The surface covered by this binder combined exposed hydrophobic side chains, flexible-looking loops and a helix studded with arginines. It belonged to a DinB family protein from a Chloroflexota bacterium, and the binder was a helical miniprotein of 80 residues.

The target sequence, possibly one domain of the protein, was: MPDSPAFLAGRLQSEGEKTVAYFQALSPGSWDHQIYTDGSCWSVLEILTHFVATEQAFVVLIDDIISGGEGAPEGFDIDGYNEKEVARREGLSASALIDQFSTLRQQTCEQVSGLSETDLAKIGRHPFLGVAPLADIIKLIYRHNQIHLRDIRRIVPAGEN

The starting binder was: MTDEELVARLRARFQSLEKEQDENDLSDEVFDESLDELEREDPEFKDFLRQFFAGRSSRRSSSSSSGDDDFFDDLRRRRR

A model of the two together, with the target as the first chain:
């Protein structure tokens, strides 16, 4: 089953390892590159900060849904939330953020691997997906990392540092 | 097409790419290329991903104060 707890936890683990390895390999000059410049302006460092914040948010969202909660409220201001969570972590070093992300991803993988098929079928609201099965919400965790890393690679060329 | 119908269509296109990768065991590189092609072909899809993944401020941002902003904080407190 492609949506089993084992499959999802495996995808989370592999994408988490790719994410950590990517940031660990960056040269010091790469962290200040601006990746998003239209509207909100996030550097490479701020995207990693965003990964830490969203990993924490997903963990509590999963717990809410498996406990019978409805997930994020309708009309949740995801853009405002993201900006606030990045701003409140200003000043953390890249190495501290990498360590936090790695620890949190390990916890997410353990959380997801412990879910049942019944848990994965529970319905909740995610700010991006709307009302969806928990399995679909969990897929977004690793797709979110993958898509941001693709955007970073478009700006920060590999092998030219 | 209403804004709600547009967003639903764009979510469905995204989820279709996810399903295709998982069901056919396609590589991450193939998924990224498919996403790149879709963004080139559909500027609305590109804007959609930017709005939801990049933290871009929404013109509809809530002016509702602490209540909505506390959702994840309230959940974190319950977990403790």
């Amino acid at each position: 089953m492609p949506d089993s707890p084992a499959f999802l936890a495996g995808r989370l683990q592999s994408e988490g390892e790719k994410t950590v390895a990517y940031f660990q390999a960056l040269s010091p000059g790469s962290w200040d590159h601006q990746i998003y410049t239209d509207g909100s302006c996030w550097s490479v460092l701020e995207i990693l900060t965003h990964f830490v914040a969203t990993e924490q948010a997903f963990v509590v969202l999963i717990d809410d849904i498996i406990s019978g909660g409805e997930g994020a409220p309708e009309g949740f201001d995801i853009d405002g939330y993201n900006e606030k969570e990045v701003a409140r972590r200003e000043g953390l070093s890249a190495s501290a953020l990498i360590d936090q992300f790695s620890t949190l991803r390990q916890q997410t993988c353990e959380q997801v691997s412990g879910l049942s098929e019944t848990d994965l079928a529970k319905i909740g609201r995610h700010p991006f997906l709307g009302v969806a099965p928990l399995a679909d919400i969990i897929k977004l965790i690793y797709r979110h990392n993958q898509i941001h890393l693709r955007d970073i690679r478009r700006i920060v060329p590999a092998g030219e540092n | 097409m209403t804004d709600e119908e547009l967003v639903a269509r764009l979510r469905a296109r995204f989820q279709s790419l996810e399903k295709e990768q998982d069901e056919n065991d396609l590589s991450d590189e193939v998924f990224d290329e498919s996403l790149d092609e879709l963004e080139r072909e559909d500027p609305e899809f590109k804007d959609f991903l930017r709005q939801f993944f990049a933290g871009r401020s929404s013109r509809r941002s809530s002016s509702s104060s602490s209540g909505d902003d506390d959702f994840f904080d309230d959940l974190r407190r319950r977990r403790r």

All the structures and binding effects here were computed, and only experiments could confirm them. A script chose the mutations, and each round was compared with the best design so far, the baseline.

We began with Phe71→Val in the binder's fourth helix, where the ring lay against the target's Gly71, Ala72 and Pro73. Predicted engagement of the target persisted essentially unchanged. Valine touched only Pro73, suggesting that the ring's wider reach added little at this stage. The baseline kept phenylalanine.

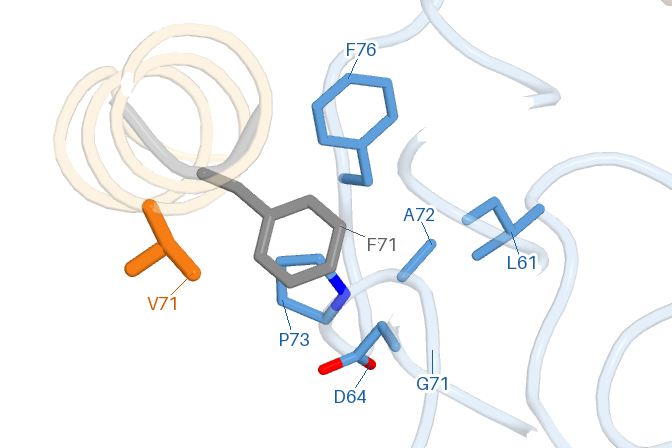
Phe71→Val near the target's Gly71, Ala72 and Pro73, with the old side chain gray, the new one orange and target residues blue. Here and below, any dashes link polar atoms that lie close in one sampled model; the text goes by what most predictions agree on, which may be fewer bonds.

Round two tried Asp36→Gln in the second helix, where aspartate formed salt bridges with the target's Arg150 and Arg154. Placed in the baseline, it shifted predicted binding favorably and was kept. Glutamine only grazed Arg150, but the binder's Arg11 and Phe14 gained contacts along the target loop from Pro127 to Gly130. Giving up the salt bridges may have let the binder settle better against that loop.

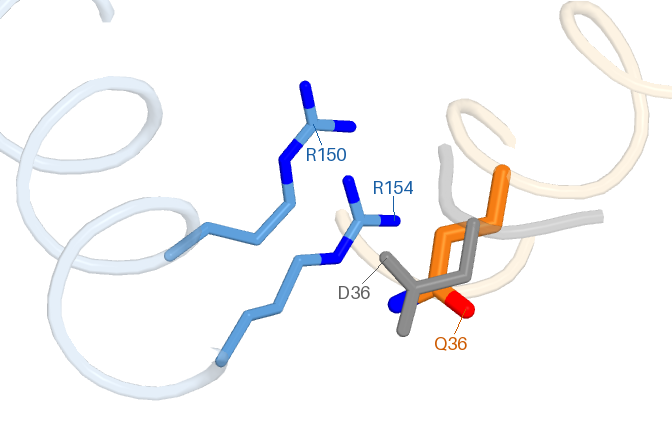
Asp36→Gln beside the target's Arg150 and Arg154.

Next came Asp22→Glu in the first helix. The aspartate now paired with the target's Lys139 while sitting near the like-charged Asp3. With this mutation, the binder ended up binding better in the prediction, and the baseline took it on. Glutamate kept both relationships and also touched the target's Pro2. Its extra methylene probably supplied useful reach, although some polar contacts elsewhere were lost.

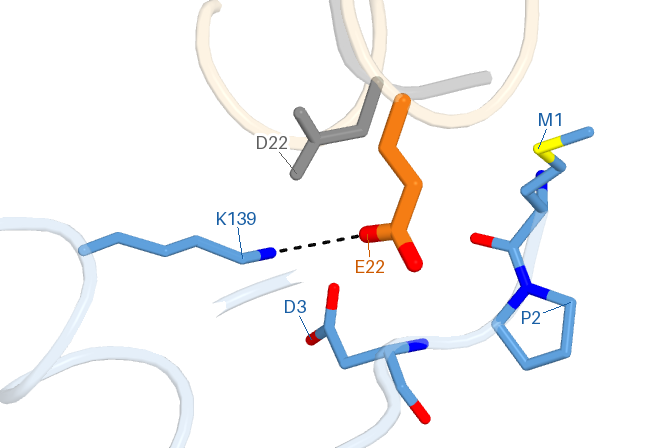
Asp22→Glu among the target's Met1, Pro2, Asp3 and Lys139.

Round four made Phe14→Val, also in the first helix, replacing a ring that nestled among the target's Phe128, Leu129, Leu140 and Ile147. Modelled engagement waned sharply, and the variant was dropped. No reliable bound arrangement emerged. Valine is hydrophobic, but was probably too short to span this patch.

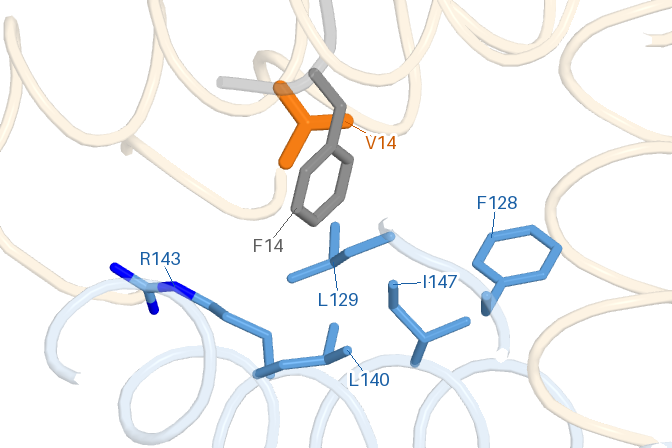
Phe14→Val with the target's Phe128, Leu129, Leu140 and Ile147.

Round five combined Phe14→Ile, Phe53→Met and Asp73→Val. Phe14 filled the patch we just saw. The binder's Phe53, in the third helix, met the target's Phe128, His144, Ile147 and His148, while Asp73, in the fourth, paired with the target's Lys84 near Glu85. Together they shifted computed binding unfavorably and were discarded. Ile14 and Val73 held no lasting contact, and Met53 kept its partners except Phe128. Thinner hydrophobic packing was a plausible cause, but the blame could not be divided.

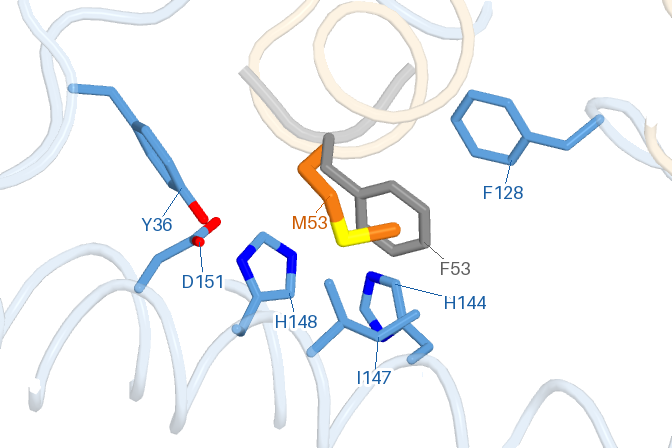
Phe53→Met near the target's Phe128, His144, Ile147 and His148.

Round six brought Asp28→Asn, Ala54→Gln and Gly55→Asn. In the second helix, Asp28 bridged to the target's Arg11 and Arg143 and hydrogen-bonded to Gln146, close to Glu15. Ala54, ending the third helix, touched the target's Tyr36 and shared a backbone hydrogen bond with Ser40. Gly55, in the following loop, brushed the target's Gly39, Ser40 and Asp79.

As for this trio, the binder was predicted to bind worse, so the baseline stood. Gln54 kept alanine's contacts, and Asn55 gained hydrogen bonds to the target's Ser40, Asp79 and Asn82. Asn28, however, merely rested on the target's Arg153, and the binder's Arg11 lost its hydrogen bonds to the Phe128 loop. Those losses may have outweighed the gains.

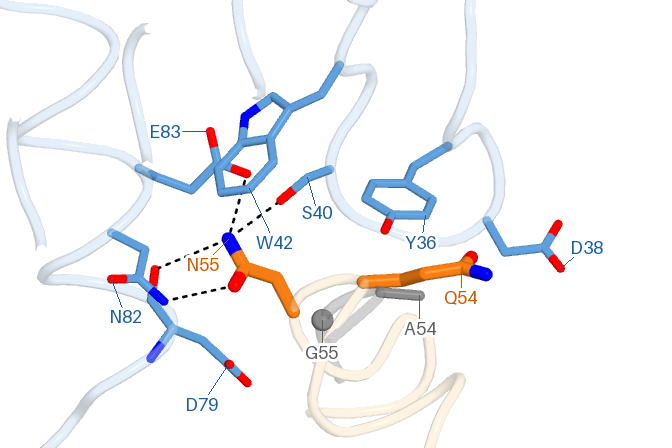
Gly55→Asn and Ala54→Gln near the target's Tyr36, Ser40, Asp79 and Asn82.

Round seven joined Val30→Ala in the second helix with Arg56→Lys and Ser58→Gly in the loop after the third. Only Arg56 had reached the target, glancing off Gly39 and Asp79. Predicted engagement intensified, and all three mutations entered the baseline. The Lys56 backbone hydrogen-bonded to the target's Asp79, and the binder's Ser57 found the target's Asp38, while Ala30 and Gly58 made no steady contact. The loop seemed better seated, though this round alone could not say which mutation was responsible.

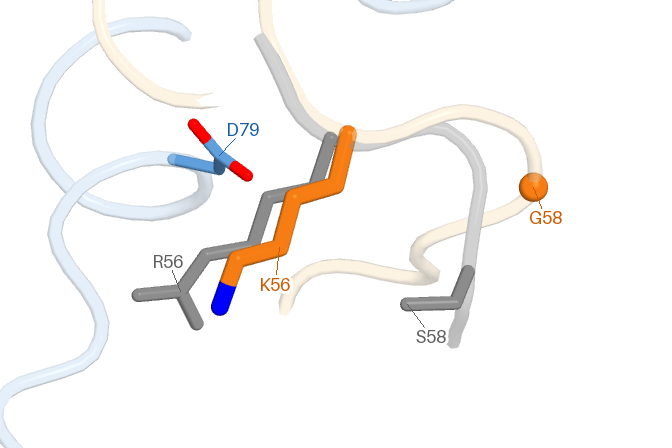
Arg56→Lys and Ser58→Gly with the target's Asp79.

Then came Phe31→Leu and Leu35→Asn in the second helix, with Leu49→Glu in the third. The original residues leaned on the target's Arg143, Ile147 and Phe128, respectively. In the baseline, the set shifted modelled binding very unfavorably and was rejected. Leu31 skimmed the target's Gln146, Asn35 moved to Arg150, and Glu49 formed a salt bridge with that same arginine. The binder's Arg11 again lost its backbone partners. A new charge pair apparently could not repay the lost nonpolar packing.

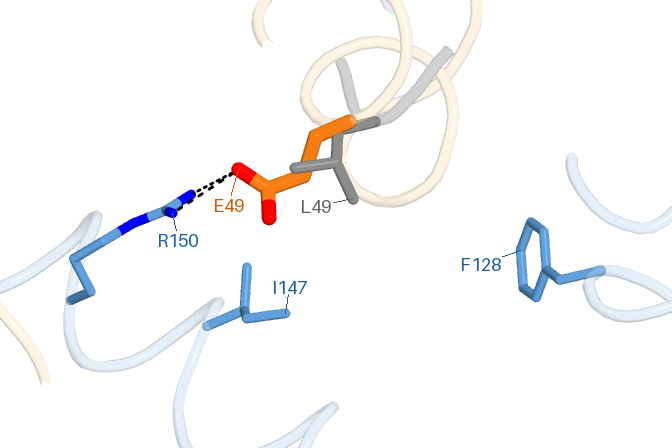
Leu49→Glu near the target's Phe128, Ile147 and Arg150.

Round nine tried Lys19→Asn, at a first-helix position with no steady target contact. The binder ended up binding worse by the calculation, and lysine stayed. Asparagine made no contact either, though the binder's Gln15 slipped off the target's Leu129. Direct contacts explained little, but asparagine's poorer fit to helices may have mattered.

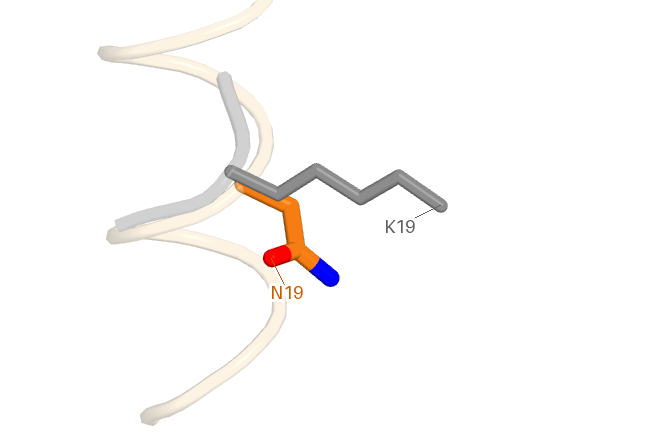
Lys19→Asn, with no target residue close enough to be drawn.

Round ten made Phe48→Tyr in the third helix, where the ring rested on the target's Phe128. Computed engagement stayed about level, and the baseline was unchanged. Tyrosine preserved the packing and added a hydrogen bond to the Phe128 backbone, while the binder's Phe52 lost the target's Ile78. The new bond may only have offset that loss and the hydroxyl's separation from water.

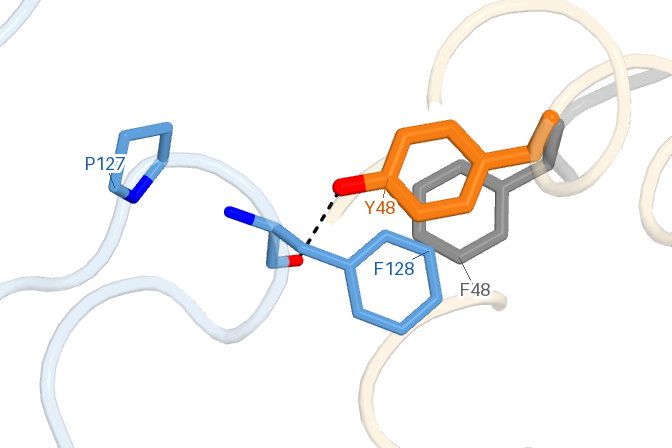
Phe48→Tyr beside the target's Pro127 and Phe128.

Round eleven introduced Glu39→Phe in the second helix, where glutamate paired with the target's Arg150. This shifted predicted binding strongly for the worse and was not kept. The complex could no longer be modelled with confidence. Losing the charge partner, adding a bulky ring, or both could have been responsible.

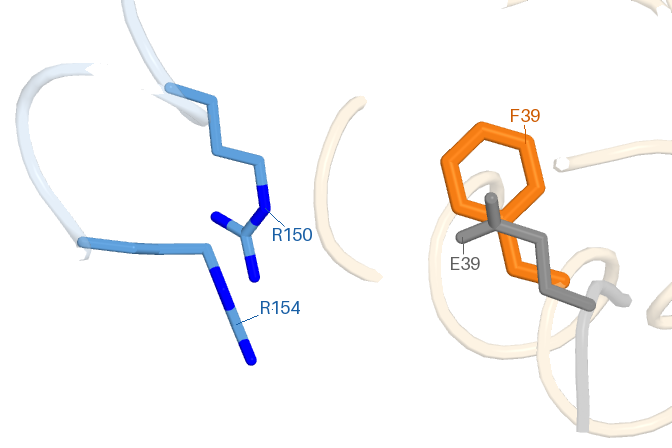
Glu39→Phe facing the target's Arg150 and Arg154.

Round twelve grouped Phe14→Glu, Phe31→Asn and Asp32→Ile. Phe14 occupied its hydrophobic patch, Phe31 lay on the target's Arg143, and Asp32, next along the second helix, just reached the target's Arg150. Here the binder was expected to bind far worse, and the baseline held. There was no dependable placement to inspect. Swapping two interface rings for polar groups seemed a likely cause, though no mutation was isolated.

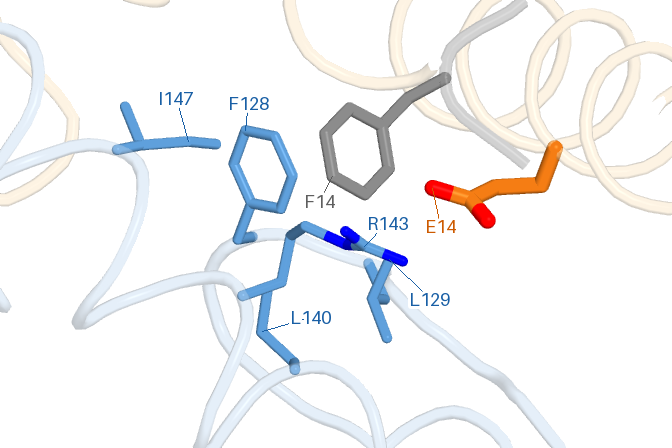
Phe14→Glu, with the variant laid onto the earlier design's pose, near the target's Phe128, Leu129, Leu140 and Ile147.

Round thirteen took Ala54→Gln by itself, at the position touching the target's Tyr36 and the Ser40 backbone. Predicted engagement persisted much as before, so alanine remained. Glutamine retained those contacts, and its backbone made a further hydrogen bond to Ser40. There appeared to be room for a longer neutral side chain, which pointed toward the other mutations as the trouble in round six.

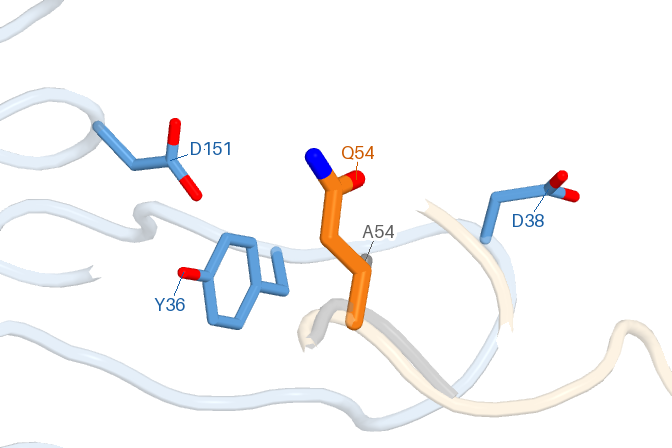
Ala54→Gln near the target's Tyr36, Asp38 and Asp151.

Next was Phe52→Leu in the third helix, whose ring contacted the target's Ile78, Pro127 and Phe128. In the baseline, it pushed computed binding steeply downward and was set aside. Leucine still touched Phe128 but now sat by the target's Leu140, His144 and His148. The binder's Phe53 lost the target's Phe128 and His144, and Phe14 lost Ile147. The ring had probably been holding the whole aromatic cluster in register.

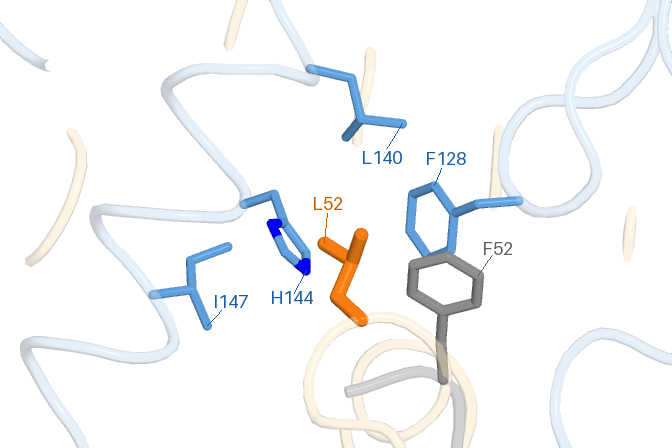
Phe52→Leu, with the old binder laid onto the new pose, among the target's Phe128, Leu140, His144 and Ile147.

Round fifteen made Leu75→Ile in the fourth helix, against the target's Val60 and Asp64. As for this swap, the binder was predicted to bind about as well as before, and leucine stayed. Isoleucine met the same partners, suggesting that this spot cared little about where the side chain branched.

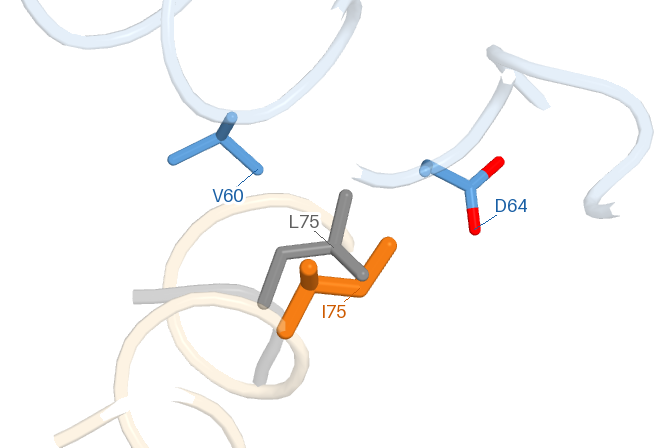
Leu75→Ile against the target's Val60 and Asp64.

Round sixteen tried Ala54→Lys, again beside the target's Tyr36 and Ser40. Modelled engagement waned greatly, and the mutation was dropped. Lysine kept Tyr36 but lost the backbone bond to Ser40, and the binder's Phe14, Phe52 and Lys56 each gave up a contact. Since glutamine had fitted, bulk alone was an unlikely explanation. Lysine seemed to disturb the seating, though the contacts did not show why.

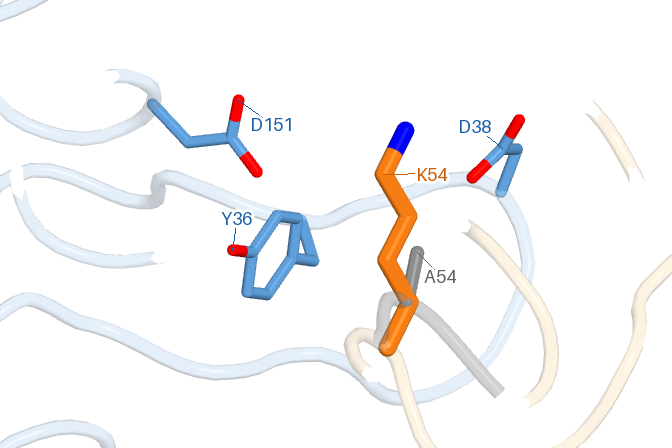
Ala54→Lys near the target's Tyr36, Asp38 and Asp151.

Round seventeen made Lys56→Arg, restoring the original loop residue where the lysine backbone bonded to the target's Asp79. This shifted predicted binding very unfavorably, so lysine was retained. Arginine again only brushed the target's Gly39 and Asp79, and the bond from the binder's Ser57 to the target's Asp38 vanished. This isolated lysine as important to the round-seven design. With charge unchanged, arginine's broader tip may have hindered the loop's fit.

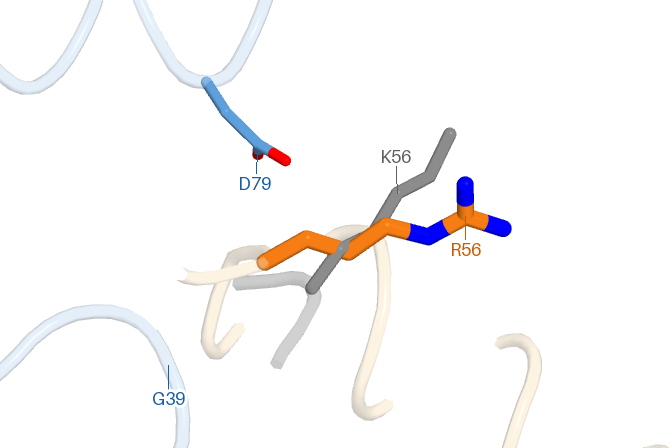
Lys56→Arg near the target's Gly39 and Asp79.

Round eighteen placed Phe14→Lys in the patch formed by the target's Phe128, Leu129, Leu140 and Ile147. The binder ended up binding far worse in the calculation, and phenylalanine stayed. No trustworthy complex was found. Like the other replacements here, lysine lacked the broad nonpolar face that this patch seemed to need.

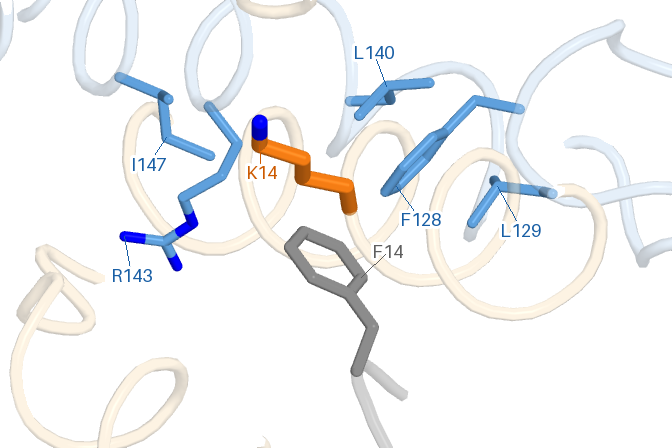
Phe14→Lys, with the variant laid onto the earlier design's pose, near the target's Phe128, Leu129, Leu140 and Ile147.

The best design was therefore the baseline from round seven, carrying Asp22→Glu, Val30→Ala, Asp36→Gln, Arg56→Lys and Ser58→Gly. It was predicted to bind far better than the start, with a confidently modelled interface.

Its sequence was: MTDEELVARLRARFQSLEKEQEENDLSDEAFDESLQELEREDPEFKDFLRQFFAGKSGRRSSSSSSGDDDFFDDLRRRRR

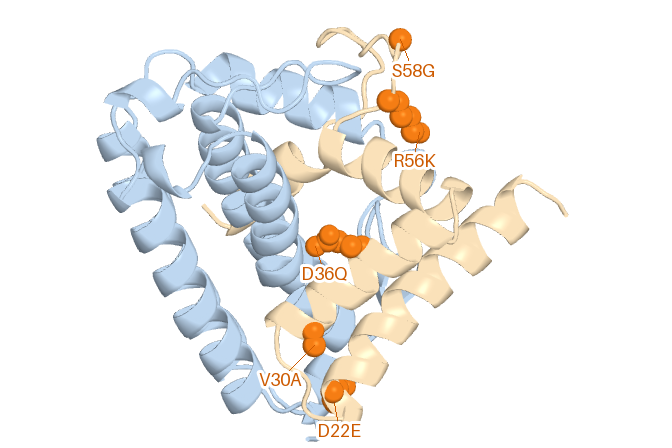
The final complex, with the target pale blue, the binder pale orange and side chains that differ from the start shown as orange spheres.

So what did this target want? The predictions favored a hydrophobic center around its Phe128, Leu129, Leu140 and Ile147, with binder phenylalanines at 14 and 52. Phe31, Leu35, Leu49 and Phe53 added packing, but were changed only in groups. Around that center, the predictions favored Glu22 by the target's Lys139, Glu39 by Arg150, neutral glutamine at 36, and lysine at 19 and 56. The binder's Arg11 bonded to the Phe128 loop and its Asp28 paired with target arginines, though neither was tested alone. There was latitude for tyrosine at 48, glutamine at 54, valine at 71 and isoleucine at 75.

The predictions argued against smaller or charged side chains at 14, leucine at 52, phenylalanine at 39, asparagine at 19, lysine at 54 and arginine at 56. Above all, they disfavored new polar contacts bought at the expense of the central packing and the hold on the target's loops.